# Fitting a minibinder to a cupin, side chain by side chain

Our target was a cupin from Actinomycetes, possibly one domain of a larger protein. Its site consisted mostly of β-strands, which offered backbone hydrogen bonds beside aliphatic and aromatic side chains.

The target sequence: MAGFVTVLQTGDTLSAAGHFAGPWRDFRRVRIEPGASETVVGDTVEAAIFVMSGAVSVRVGDTDTPVEEGGALAVGLGSRVDLVARENGAELFITTLNVDLG

The starting binder, 91 residues long: MRFIRPDSSAGWKAVEKLVEKLDKAESPEEIIELAKDFVKENRVKRDGRFSVFAAKNEDGRPNLRVIKTPDGDWLVAYKRKEELYVIVLED

A model of the two together, with the target as the first chain:
């Protein structure tokens, strides 16, 4: 079993290219300031998003869903979500996975 | 889109035990080995599902996430203090 280990700092993006045979594409550690937003688009990828601290409102179209610290979501192919940090900001781990379009 | 609550690991004590072991680890190398042992012990030959699990440490803060892909690849994201370990394990 081959392993890869890194320690991400806030603001880091690490590409998985050349490191793995699996579907991993990117790993990100992102700070969103209060009221600011981050957009995740699943055009050719799927994404998993973990709220490591703080909280976000997840906006998809007209729907707004709160996700607290410790919560997570998966963003499927063809989706677009806006992650709006609530009053104390938010820190997220975001990983994207290549999707075999087959 | 799928939302996963902090207690989504309910009923899978292996993830809860993993976080307890990780919190006691004394080195990055030990963290890596614990993640490898966890994956080895908990591999399933199927289920064709993308799964996300979470666990909280004894302080109640969620500091471990585990992803399993349909093809049997694993990711362990573990936060300890200000360090976020990302451990990718290929089948």
């Amino acid at each position: 079993m081959a392993g890869f280990v890194t320690v991400l700092q806030t603001g880091d993006t690490l590409s998985a290219a050349g490191h793995f045979a699996g579907p991993w594409r990117d790993f990100r550690r992102v700070r969103i300031e209060p009221g600011a937003s981050e957009t995740v688009v699943g055009d050719t990828v799927e994404a998993a998003i973990f709220v490591m601290s703080g909280a976000v409102s997840v906006r998809v179209g007209d729907t707004d869903t709160p996700v607290e610290e410790g919560g997570a979501l998966a963003v499927g192919l063809g989706s677009r979500v806006d992650l709006v940090a609530r009053e104390n900001g938010a820190e997220l781990f975001i990983t994207t996975l290549n999707v075999d379009l087959g | 889109m799928r939302f996963i609550r902090p207690d989504s690991s309910a009923g899978w004590k292996a993830v809860e035990k993993l976080v307890e072991k990780l919190d006691k680890a004394e080195s990055p190398e030990e963290i890596i080995e614990l993640a490898k042992d966890f994956v080895k012990e908990n591999r399933v030959k199927r289920d064709g599902r993308f799964s996300v699990f979470a666990a909280k440490n004894e302080d109640g803060r969620p500091n471990l996430r585990v992803i399993k892909t349909p093809d049997g690849d694993w990711l362990v994201a573990y936060k300890r203090k200000e360090e976020l370990y990302v451990i990718v394990l290929e089948d």

Every structure and binding outcome here was predicted by computer, and none was measured. A script made each variant from the best design so far, which we'll call the incumbent.

## R61E

Grafting R61E onto the starting binder left its predicted grip about the same. Neither side chain made steady contact from this loop, which may be why reversing the charge mattered little. Arg61 stayed.

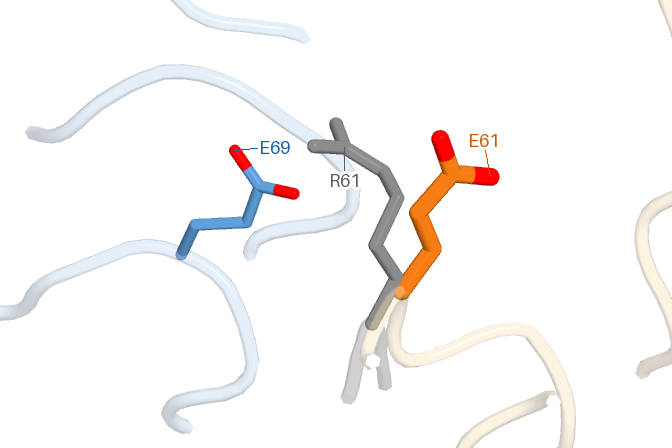
R61E near target Glu69, with the old side chain gray, the new one orange and the target blue. In every panel, a dashed line is a polar contact in that particular model; some don't hold up in repeat predictions, and the text doesn't count them.

## E82L/L84M/E90P

Adding E82L/L84M/E90P was expected to make binding far weaker. Glu82 had formed a salt bridge with target Arg29, while Leu84 and Glu90 had paired with the backbone of target Leu8 and Ala2. Proline lacks an amide hydrogen and could have disrupted strand pairing, but no reliable complex emerged to check this against. The variant was dropped.

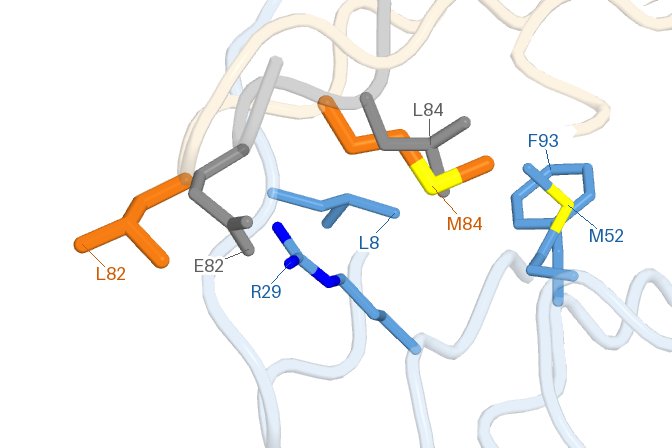
L84M and E82L beside target Leu8, Arg29, Met52 and Phe93.

## I32L

I32L was likely an improvement. From the binder's second helix, isoleucine had touched only target Val5, whereas leucine also reached Gly3 and Phe4. Moving the side chain's branch outward apparently suited this target strand. This became the incumbent.

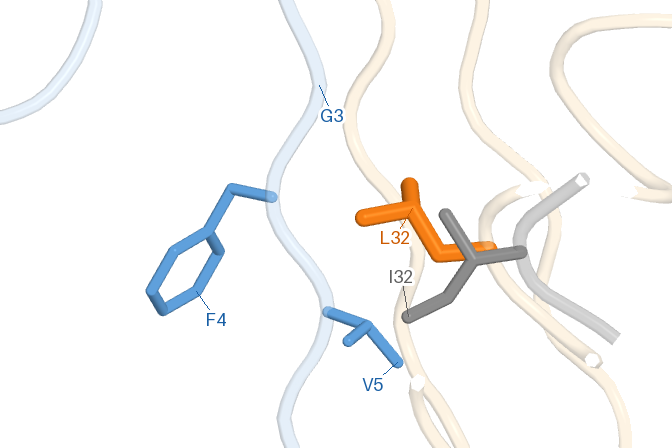
I32L beside target Gly3, Phe4 and Val5.

## T69I/E82Q/Y85M

For T69I/E82Q/Y85M, predicted binding deteriorated sharply. Ile69 added target Pro23 to its contact with Trp24, and Met85 still met target Val7, but Gln82 lost the salt bridge to target Arg29. That loss may have contributed, though three simultaneous replacements left the cause open. None was kept.

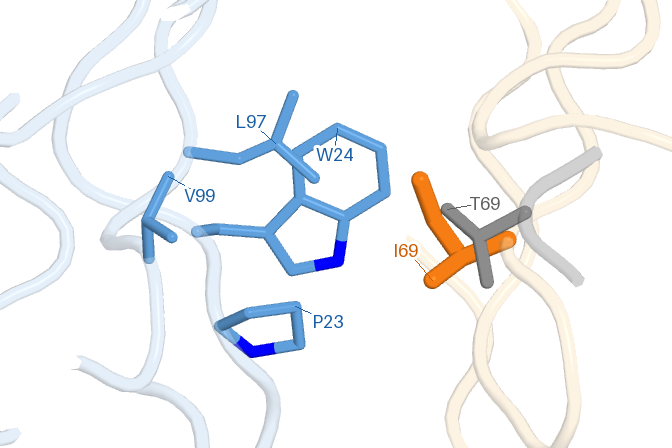
T69I with target Pro23, Trp24, Leu97 and Val99.

## T69F/P70F/V88Y

With T69F/P70F/V88Y, the binder's modelled hold loosened. Both new phenylalanines reached target Leu97, and Tyr88 traded target Phe27 for Phe4, Trp24 and a hydrogen bond to Ala21. Contacts elsewhere slipped, suggesting that three added rings crowded the interface. The incumbent stood.

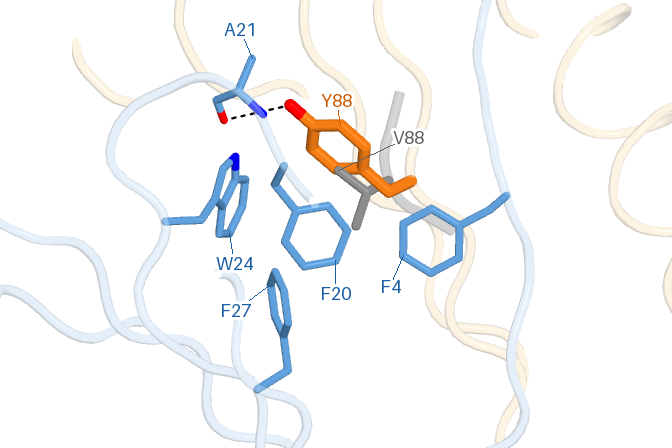
V88Y among target Phe4, Phe20, Ala21, Trp24 and Phe27.

## P70L

Assessed for binding, P70L was predicted to roughly match the incumbent. Proline had rested against target Val99, while leucine found no lasting partner. A new salt bridge from binder Arg49 to target Glu46 brought no clear net gain, and Pro70 remained.

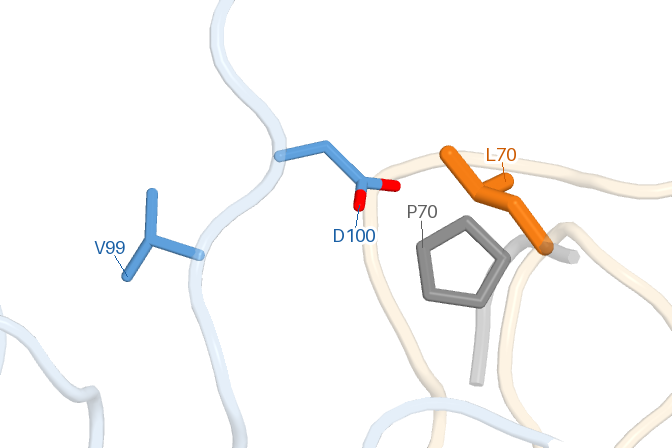
P70L near target Val99 and Asp100.

## I67A/K79R/E90I

Grafting I67A/K79R/E90I onto the incumbent loosened its computed grip. Ala67 no longer reached target Phe50, Arg79 lost lysine's salt bridge with target Glu91, and Ile90 gave up hydrogen bonds to target Ala21 and Gly22. Any of these could have mattered, and the variant was discarded.

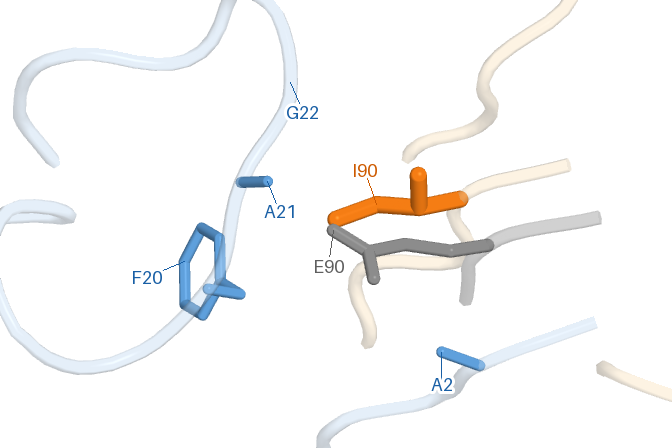
E90I beside target Ala2, Phe20, Ala21 and Gly22.

## V52I/R65F

Adding V52I/R65F was expected to tighten binding. Arg65 had lain against target Phe50 and hydrogen-bonded to the backbone of Gly70; Phe65 instead nestled among target Ile49, Phe50, Ala72 and Phe93. Position 52 left target Phe50 and only grazed the surface nearby. An aromatic ring plausibly suited this greasy patch better than a charge, although neither replacement was tested alone. Both were carried forward.

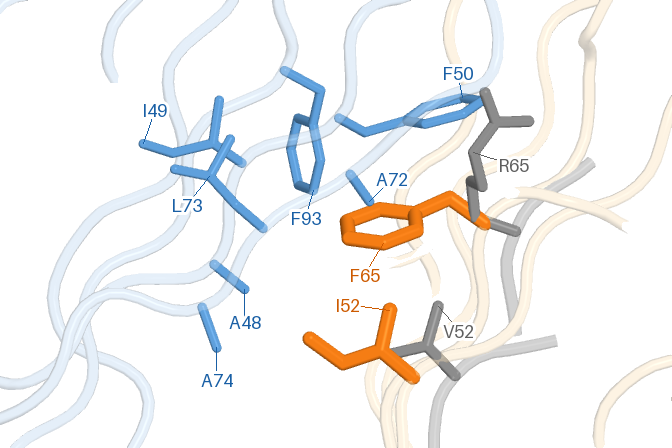
R65F and V52I with target Ala48, Ile49, Phe50, Ala72 and Phe93.

## L75F/K79R/L84I

L75F/K79R/L84I was likely a major setback. Phe75 kept the same aromatic partners, and Arg79 added a hydrogen bond to target Met52. Ile84 preserved its backbone pairing but stopped packing against target Leu8 and Phe93, so leucine's shape may have mattered here. We kept the incumbent.

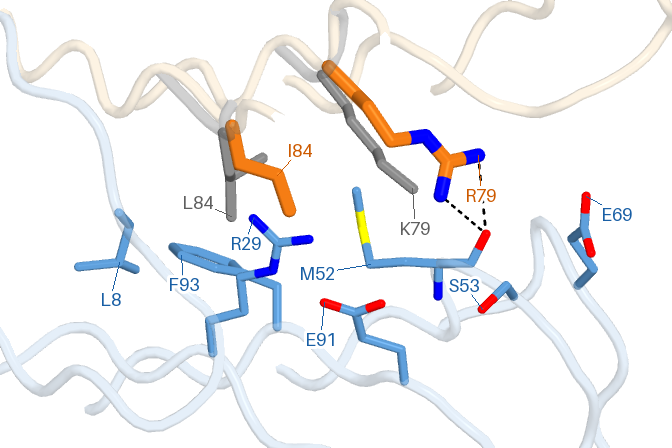
L84I and K79R with target Leu8, Arg29, Met52 and Phe93.

## K40L/E90I

For K40L/E90I, predicted binding persisted essentially unchanged. Leu40 touched target Met1 as lysine had, and Ile90 kept its backbone bond to target Ala2 while shifting its packing from Ala21 to Ala2 and Gly3. Position 90 seemed to depend mainly on its backbone. Neither replacement was adopted.

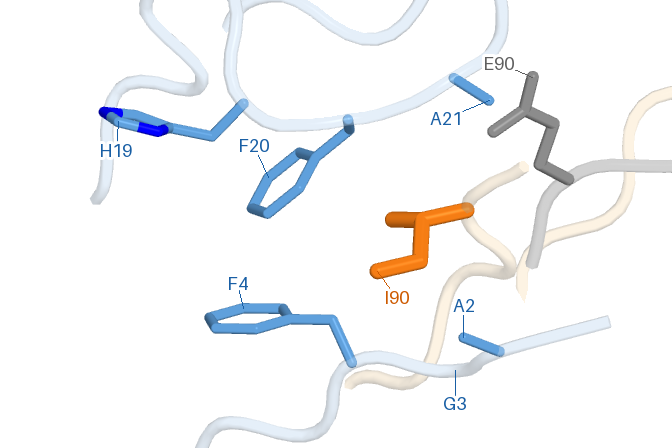
E90I near target Ala2, Gly3 and Ala21, with the old binder overlaid on the new pose.

## E82L/I87F

With E82L/I87F, the computed hold weakened. Leu82 retained the backbone hydrogen bond to target Arg29, and Phe87 sat against target Val5 as isoleucine had. The contacts did not explain the decline, and the pair was set aside.

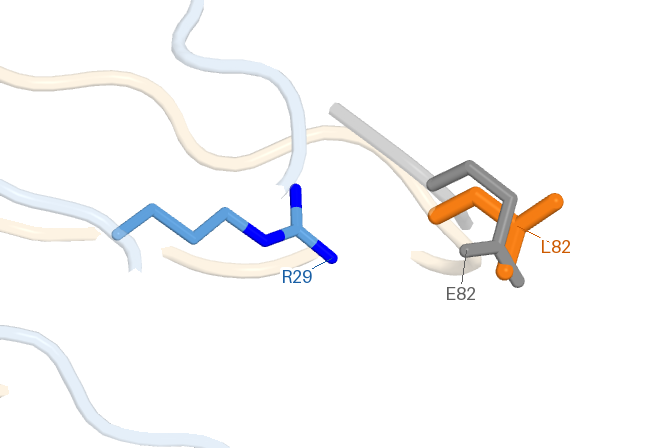
E82L beside target Arg29.

## I52E/K79A/L84H

When I52E/K79A/L84H was assessed, it was predicted to bind less strongly than the incumbent. Glu52 brought a charge near a nonpolar patch and found no steady partner, while Ala79 only brushed target Met52. His84, like isoleucine before it, lost packing against target Leu8 and Phe93. Poorer hydrophobic coverage was a plausible cause, and nothing was carried forward.

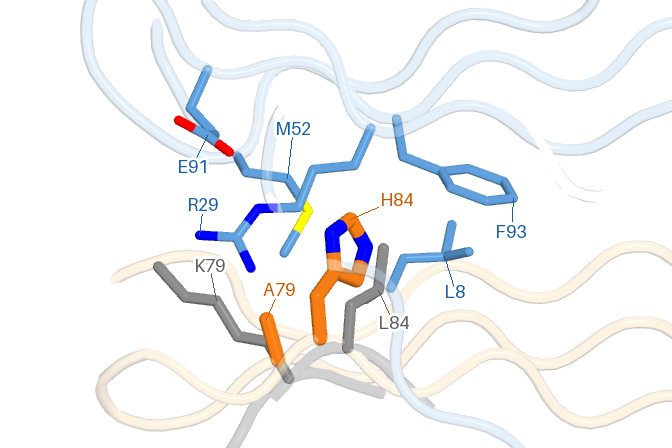
L84H and K79A with target Leu8, Arg29, Met52, Glu91 and Phe93.

## Y85Q

Grafting Y85Q onto the incumbent left its modelled grip much as it was. Tyrosine had covered target Val5 and Val7, whereas glutamine merely skimmed Thr6 and Val7. The ring therefore seemed dispensable, but without a gain, Tyr85 stayed.

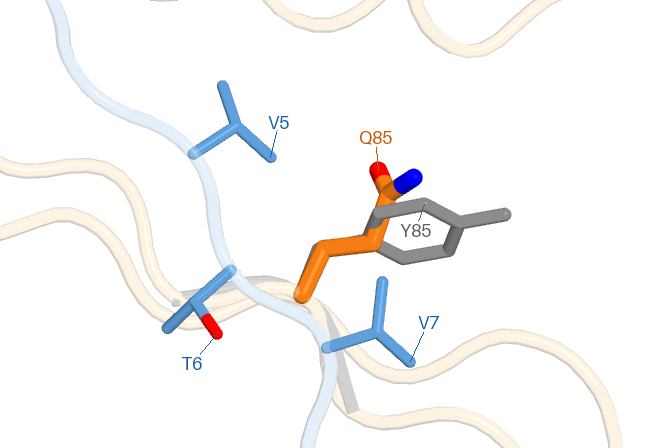
Y85Q along target Val5, Thr6 and Val7.

## P28L/A54V/V88I

Adding P28L/A54V/V88I was expected to strengthen binding. Leu28 settled against target Val5, which proline had scarcely reached. Val54 offered more hydrocarbon to target Phe50, and Ile88 kept its strand pairing and its contacts with target Phe20 and Phe27, though it lost Trp24. These modest enlargements may together have filled space better, and all three entered the incumbent.

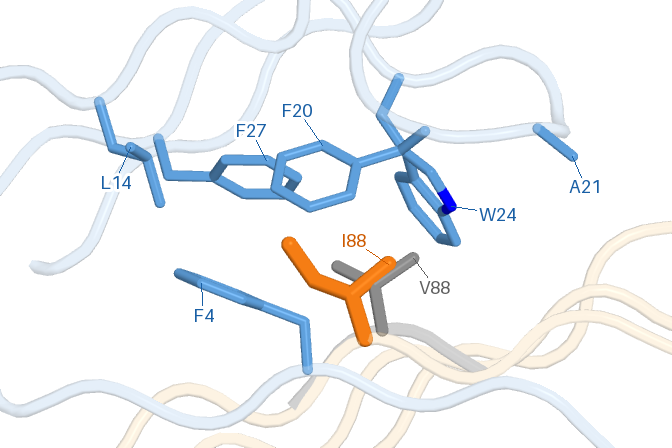
V88I among target Phe4, Leu14, Phe20, Trp24 and Phe27.

## F50M/I67V/E90D

F50M/I67V/E90D was likely a step forward. Each position kept its target partners: Leu97 for Met50, Trp24 for Val67, and Ala2 and Ala21 for Asp90. Binder Phe65 also regained target Ile49, but the contacts offered no clear explanation. This variant became the incumbent.

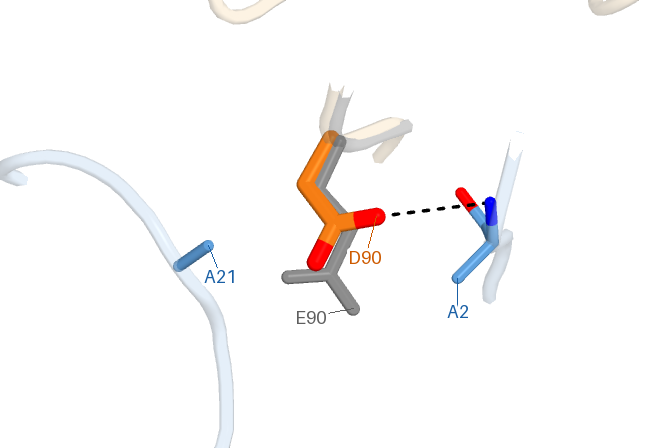
E90D beside target Ala2 and Ala21.

## W12A/I87V

For W12A/I87V, predicted binding deteriorated. Val87 still touched target Val5, and position 12 had no steady target contact before or after. The tryptophan might have supported the binder's own fold, or valine might have packed less fully; the contacts could not tell us. Neither was kept.

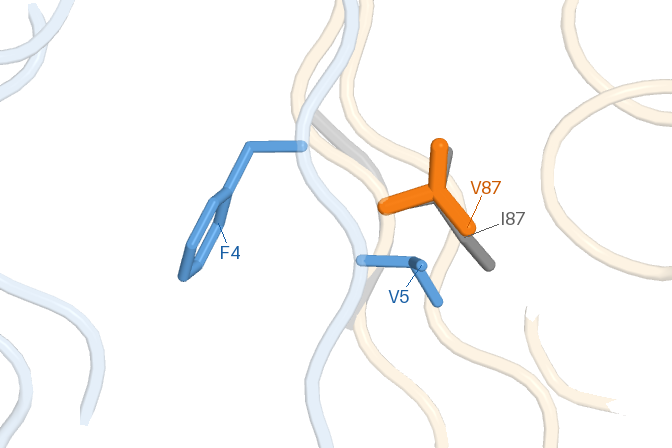
I87V beside target Phe4 and Val5.

## The resulting binder

The best design combined P28L/I32L/F50M/V52I/A54V/R65F/I67V/V88I/E90D. Its interface was confidently modelled, and its predicted binding was far better than at the start.

Its sequence: MRFIRPDSSAGWKAVEKLVEKLDKAESLEEILELAKDFVKENRVKRDGRMSIFVAKNEDGRPNLFVVKTPDGDWLVAYKRKEELYVIILDD

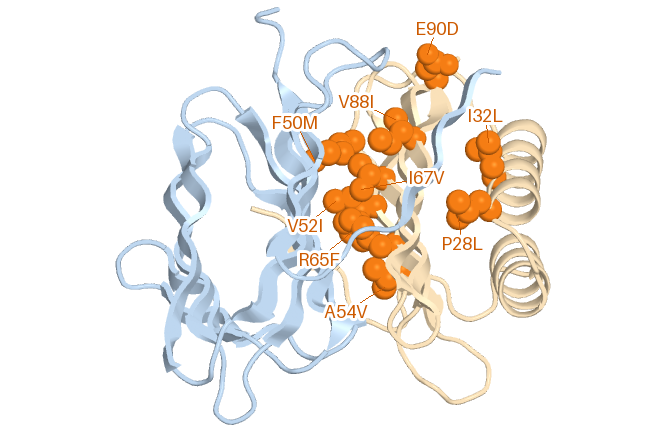
The whole final complex, with the target pale blue, the binder pale orange and the replaced side chains as orange spheres.

So what did this target want? The predictions favored two binder strands pairing with its backbone: Arg2 and Ile4 with target Ala74 and Ala72, and Leu84, Val86, Ile88 and Asp90 with target Leu8, Thr6, Phe4 and Ala2.

Around that frame, they favored closely fitted hydrophobic side chains. Leu32, lying over the target's first strand, was the only gain isolated on its own. Others came in groups: Phe65 and Val54 around target Phe50, Leu28 on target Val5, and Ile88 against target Phe20 and Phe27. Binder positions 61, 70, 85 and 90 tolerated some change.

The predictions also favored keeping Lys79, Glu82, Leu84 and Ile87, since every variant replacing one fared worse, though always alongside other replacements. With the same caution, they argued against a charge at binder position 52, proline at 90, and a crowd of aromatic rings near target Trp24.